Student: The target is a DUF4375 domain-containing protein. Its site is mostly helical and rich in acidic side chains, with a small nonpolar patch.

Target sequence: MLTEDWMMRQVDALARSIAYLVFQKESTGYVPAGAAEDAALDELHRRLLEKVNAGDIGGAEDLLFAESDPDDRRYLELAVDFYARLNDLTDAQLEAAGFGRDELEEGLRDMAGRFGVSLL

Starting minibinder, 92 residues: SYTFDDLIAEVEKYRGEFKPEVMDIVKSVIRELSEKFDLRFNQEDFARLVLIALRGARRMNAAPPGERGQLRARLHGRMDNFLELLAEKAAQ

The two are predicted to dock like this:
């Protein structure tokens, strides 16, 4: 069964496609700007990483969807970073948090759809 | 805007994909939460709630009947968490 490597490559390809097509970037990272007008994005980024580090991946995803503003594509850039980080986790780490790798692809597609981005 | 009744109706459209008892469980979770929260949803949050519900349904549908109680509780907790976040946002 080709599930783990295939799924990981699917999520990676999707994240890179969004980064390239929407943001003209070769990488999927979000770098906090530190400026006042970016404070909400930077705070959300921090809270997401805090939840992921605590093993609360489902809660992190819920927070991302609840706080993202579909009229501000910088939230999509932050989401791409989030899913790329989760995709770097092992299947064991994801399962320990009650999360499946197939759910990463599903979540990223859903988020992209919120911003009017339809891929593949 | 969308209501909890809209959410039940939307999830019902997927009845043919799941065992009848699984669909009944998912709808019961939504009804229980509708008693706790007085919220209406924009399109994006509504779509997310539908996705959460359908993920729970898929897990329960694939699982042995004996695991459905635990999976029901997990679904309830996941939806409750998202609704709490929406309630916090609405209060601001």
């Amino acid at each position: 069964m080709l599930t783990e490597d295939w799924m990981m490559r699917q999520v990676d390809a999707l994240a890179r496609s969004i980064a390239y097509l929407v943001f003209q970037k070769e990488s999927t990272g979000y770098v906090p700007a530190g400026a006042a007008e970016d404070a909400a994005l930077d705070e959300l980024h921090r809270r997401l990483l805090e939840k992921v580090n605590a093993g609360d991946i489902g809660g992190a995803e819920d927070l991302l969807f609840a706080e993202s503003d579909p009229d501000d594509r910088r939230y999509l850039e932050l989401a791409v970073d989030f899913y790329a980080r989760l995709n770097d986790l092992t299947d064991a780490q994801l399962e320990a948090a009650g999360f499946g790798r197939d759910e990463l692809e599903e979540g990223l597609r859903d988020m992209a759809g919120r911003f009017g981005v339809s891929l593949l | 805007s969308y209501t909890f009744d809209d959410l039940i109706a939307e999830v019902e459209k997927y009845r043919g994909e799941f065992k009848p008892e699984v669909m009944d469980i998912v709808k019961s979770v939504i009804r229980e939460l509708s008693e706790k929260f007085d919220l209406r949803f924009n399109q994006e949050d509504f779509a997310r709630l539908v996705l959460i519900a359908l993920r729970g349904a898929r897990r329960m549908n694939a699982a042995p009947p004996g695991e459905r109680g635990q999976l029901r509780a997990r679904l309830h907790g996941r939806m409750d968490n998202f609704l709490e976040l929406l309630a916090e946002k609405a209060a601001q």

Tutor: Every structure and binding effect here is a computed prediction, not a measurement. The binder meets the site with helices 3 and 4. Each mutant is built on and compared with the current lead, initially the starting design.

Student: F82V changes binder Phe82 in helix 4, which rests against target Asp62, Phe65 and Ala66. Suppose I claim it binds better. Agree or disagree?

Tutor: Disagree; it is predicted to bind worse, with no reliable placement on the target. Valine is probably too short to cover the patch beneath the ring.

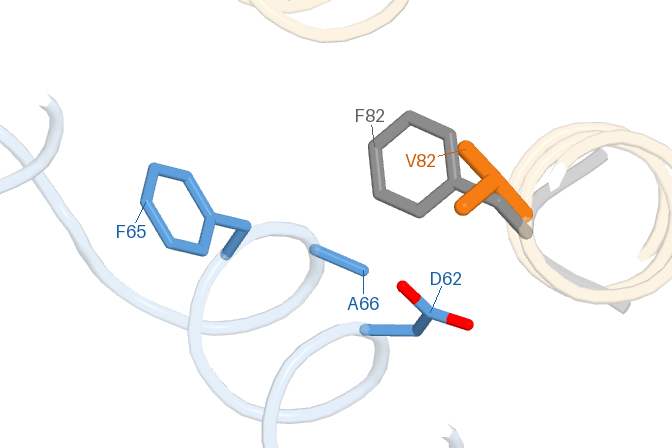
F82V beside target Asp62, Phe65 and Ala66, with the old side chain gray, the new one orange and target residues blue. Here and below, any dashes link polar atoms that lie close in one sampled model; some don't hold up in repeat predictions, and the text doesn't count them.

Student: Binder Arg55, in helix 3, forms salt bridges with target Glu61 and Glu106, and touches Glu103, hydrogen-bonding to its backbone. I wonder whether R55N weakens binding.

Tutor: Yes, a weaker binder is predicted, and its position is uncertain. Asparagine may lack the reach to engage those glutamates.

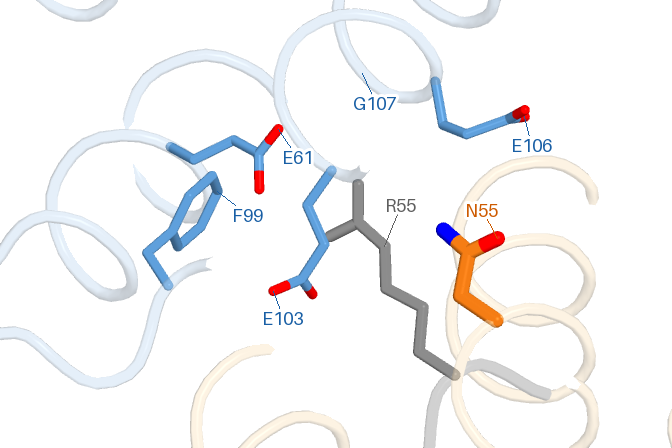
R55N with target Glu61, Glu103 and Glu106.

Student: Binder Ile52 only grazes target Asp62, while Phe82 covers the patch around target Phe65. Is I52T with F82M a gain or a loss?

Tutor: Seemingly a loss, with no convincing modelled complex. Losing the aromatic ring could matter, but neither swap is isolated.

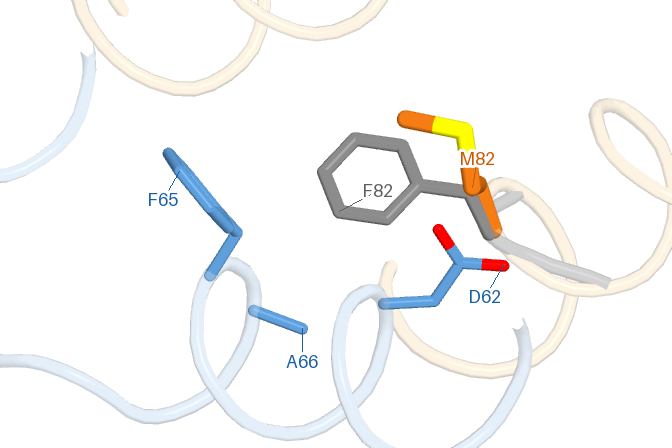
F82M, laid onto the earlier design's pose, with target Asp62, Phe65 and Ala66.

Student: Binder Glu44 touches target Pro70 and Arg114. Binder Arg48 lies against target Phe65 and pairs with Glu61 and Asp62. E44S plus R48I: good idea or bad?

Tutor: Bad idea; predicted binding drops, and no clear arrangement emerges. Both side chains get shorter, perhaps leaving this end of the site poorly covered.

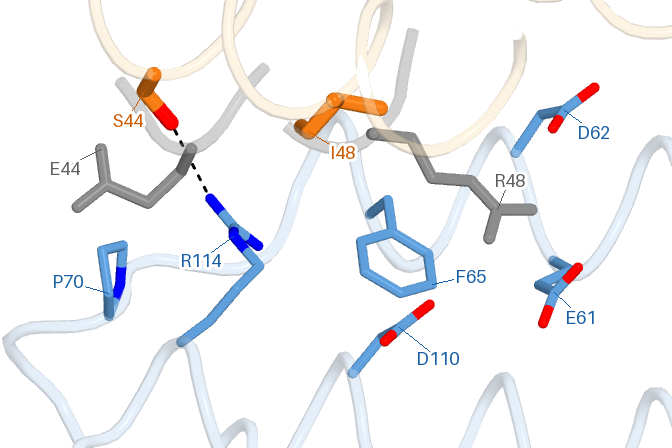
E44S and R48I with target Glu61, Asp62, Phe65, Pro70 and Arg114.

Student: Binder Leu51 leans on target Glu106 and Asp110. Sort L51I: stronger, weaker or no change?

Tutor: No change is predicted. Ile51 touches only Asp110, while binder Arg48 gains a salt bridge to that residue and binder Arg59 hydrogen-bonds to the backbone of target Gly98. These shifts may cancel out. The swap is not kept.

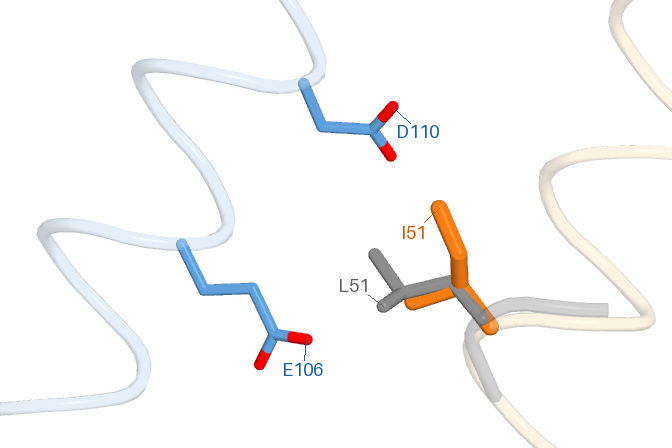
L51I with target Glu106 and Asp110.

Student: Binder Arg58 makes a salt bridge with target Glu106. Claim: the R58L mutant beats the current lead. Agree?

Tutor: Disagree; its computed binding is worse, without a dependable pose. Leucine cannot pair with a carboxylate, which is the likely cost.

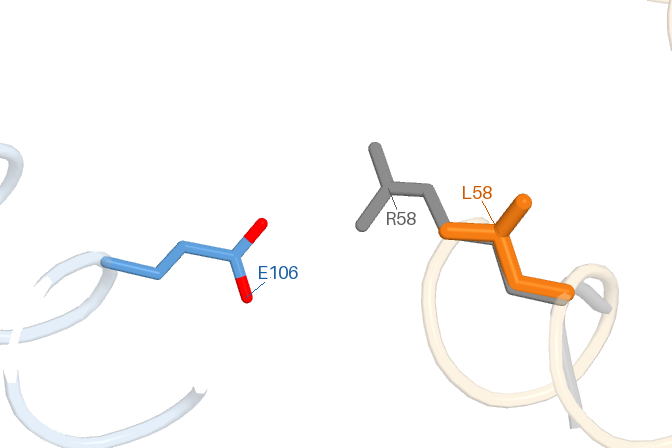
R58L, laid onto the earlier design's pose, with target Glu106.

Student: Binder Arg55 and Arg58 both pair with target Glu106. Might R55L with R58K make a weaker binder?

Tutor: Yes, weaker in the prediction, with no trustworthy contacts to inspect. Lysine keeps its position positive, but both replacements are shorter and may reach the glutamates poorly. Either could be responsible.

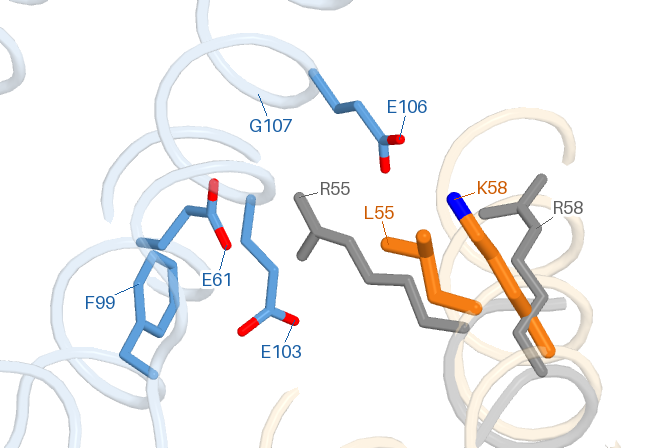
R55L and R58K with target Glu61, Glu103 and Glu106.

Student: Binder Arg40 sits in a loop, without lasting target contact. Is R40K a gain or a loss?

Tutor: Seemingly neither; a predicted wash. Lys40 also stays clear of the target, which probably explains it, though binder Arg59 picks up a backbone hydrogen bond from target Gly98. The current lead stands.

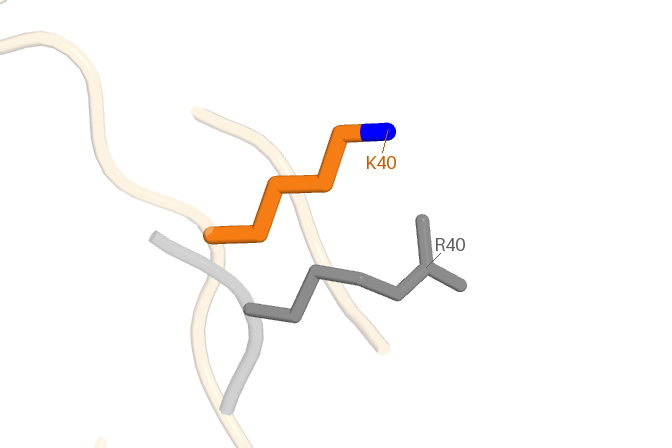
R40K, with no target residue close enough to draw.

Student: Binder Arg59 pairs with target Glu103, and binder Lys89 hydrogen-bonds to the backbone of target Ala66. R59E plus K89E: good idea or bad?

Tutor: Bad idea; modelled binding falls and the docking is uncertain. Added negative charge plausibly repels this acidic surface, though each swap's share is unknown.

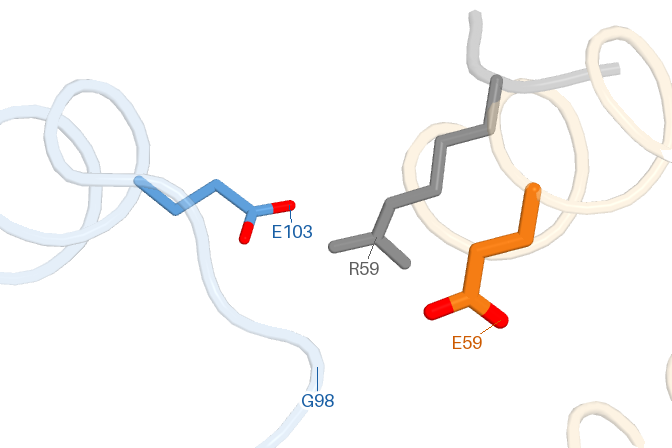
R59E with target Gly98 and Glu103.

Student: F82Y adds a hydroxyl to the binder ring lying on target Asp62, Phe65 and Ala66. Stronger, weaker or no change?

Tutor: No change in expected binding. Tyr82 covers the same residues, and binder Lys89 now also rests against target Ala66. Either ring seems to serve, and the current lead keeps Phe82.

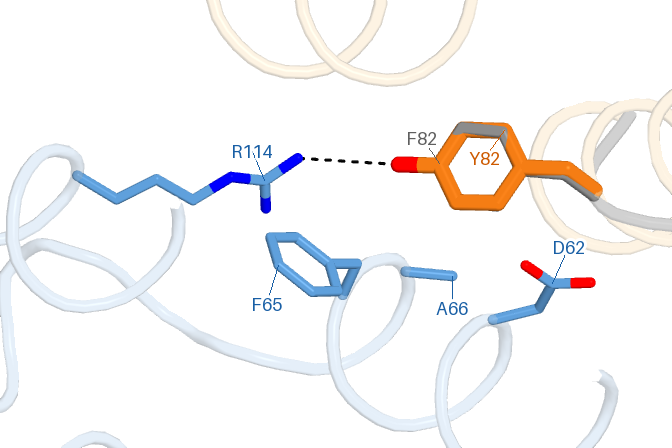
F82Y with target Asp62, Phe65 and Ala66.

Student: Binder Glu44 touches target Pro70 and Arg114, with a backbone hydrogen bond to the latter. Claim: E44Y binds better. Agree or disagree?

Tutor: Agree, it is predicted to bind better, and becomes the current lead. Tyr44 makes the same contacts, so they don't explain the gain. A broad ring may simply fit better against proline and arginine.

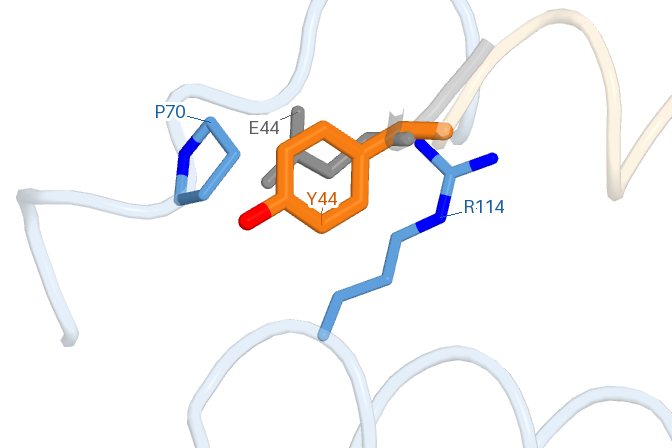
E44Y with target Pro70 and Arg114.

Student: Binder Ala47 has no regular partner, while binder Arg59 now engages target Glu103 and the Gly98 backbone. I wonder whether A47R with R59K weakens binding.

Tutor: Not weaker; predicted stronger, in fact, and both swaps carry forward. Arg47 forms a salt bridge with target Asp110, Lys59 keeps both partners, and binder Arg55 gains a bridge to target Glu103. The added charge pairing probably helps, but neither swap can be credited alone.

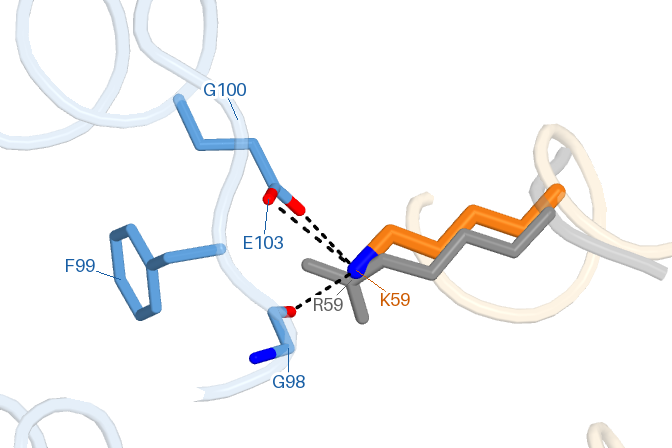
R59K with target Gly98 and Glu103.

Student: Binder Arg48 bridges to target Glu61 and Asp62 and lies against Phe65. Is R48Y a gain or a loss?

Tutor: A large predicted gain, so this mutant becomes the current lead. Tyr48 packs against all three and hydrogen-bonds to both the side chain and backbone of Asp62. A ring with a hydroxyl apparently suits this partly nonpolar spot better than a positive charge.

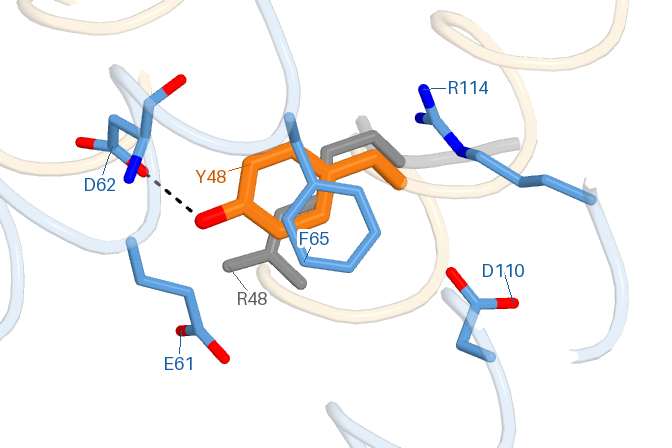
R48Y with target Glu61, Asp62 and Phe65.

Student: Binder Phe82 covers target Asp62, Phe65 and Ala66, and binder Lys89 bonds to that alanine's backbone. F82K plus K89S: good idea or bad?

Tutor: Bad idea; computed binding drops sharply. Lys82 touches only Asp62, and Ser89 has no stable contact. Binder Asn81 also loses its hydrogen bond to target Asp62, and binder Leu85 leaves target Leu63 and Ala66. Together, the swaps seem to loosen helix 4's hold.

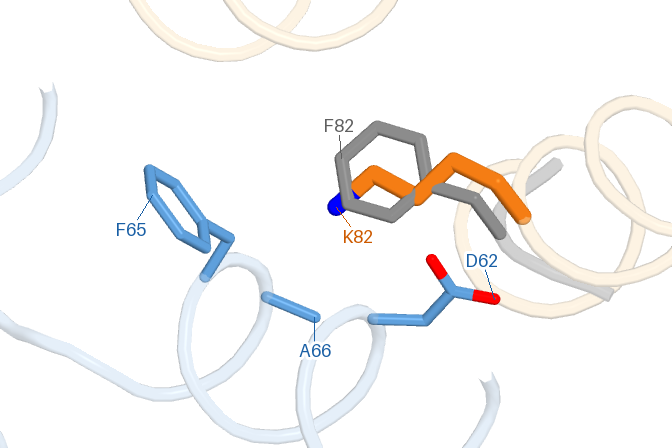
F82K with target Asp62, Phe65 and Ala66.

Student: Binder Tyr44 meets target Pro70 and Arg114, and binder Tyr48 meets target Glu61, Asp62 and Phe65. Sort Y44E with Y48N: stronger, weaker or no change?

Tutor: Far weaker, by prediction, with no credible bound arrangement. Removing both rings probably strips away packing, consistent with each tyrosine's earlier benefit.

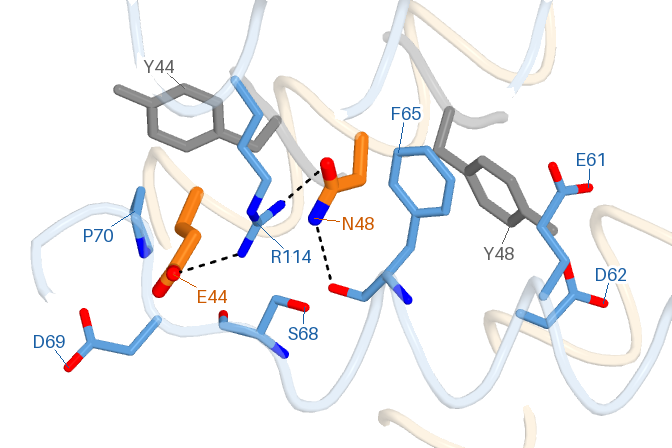
Y44E and Y48N with target Glu61, Asp62, Phe65, Pro70 and Arg114.

Student: Binder Asp45 brushes target Phe65 and Arg114, while binder Arg55 engages target Glu61, Glu103 and Glu106. Claim: D45S with R55M binds better. Agree?

Tutor: Disagree; predicted binding is about equal, so neither swap is kept. Ser45 skims Arg114, and Met55 lies along Glu103 and Glu106. Binder Tyr48 gains a hydrogen bond to target Glu61, and binder Arg58 a salt bridge to target Asp102. These contacts may offset Arg55's lost bridges, at least in this background.

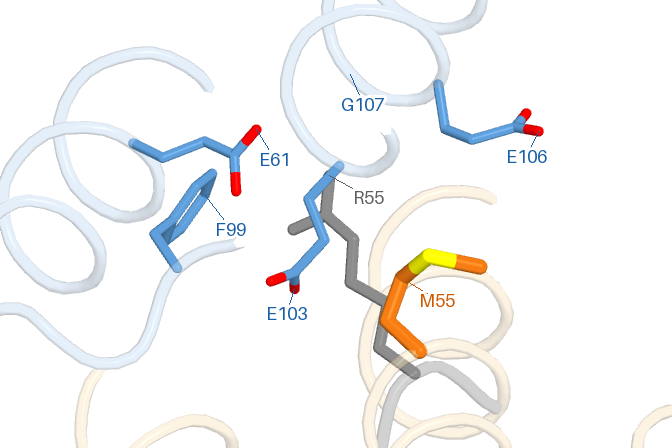
R55M with target Glu61, Glu103 and Glu106.

Student: Which design ranks best overall?

Tutor: The one carrying E44Y, A47R, R48Y and R59K. It is predicted to bind far better than the start, with a confidently modelled interface.

Its sequence: SYTFDDLIAEVEKYRGEFKPEVMDIVKSVIRELSEKFDLRFNQYDFRYLVLIALRGARKMNAAPPGERGQLRARLHGRMDNFLELLAEKAAQ

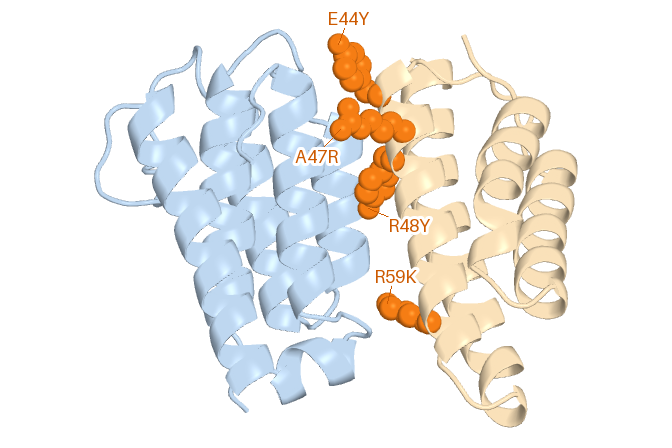
The whole final complex, target pale blue and binder pale orange, with side chains that differ from the start as orange spheres.

Student: So what does this target want from a binder?

Tutor: The predictions favor aromatic rings on the less polar surface: binder Tyr44 against target Pro70 and Arg114, binder Tyr48 against target Asp62 and Phe65, and phenylalanine or tyrosine at binder position 82 over target Phe65 and Ala66, with binder Leu85 alongside.

They also favor positive side chains facing the acids, with binder Arg47, Arg58 and Lys59 meeting target Asp110, Glu106 and Glu103, respectively. Binder position 55 seems to need length: arginine, or perhaps methionine once the other contacts are in place. Conservative swaps at binder positions 40 and 51 matter little.

They disfavor replacing the rings with small or charged residues, shortening position 55 to asparagine, putting leucine at 58, and making 59 and 89 acidic together.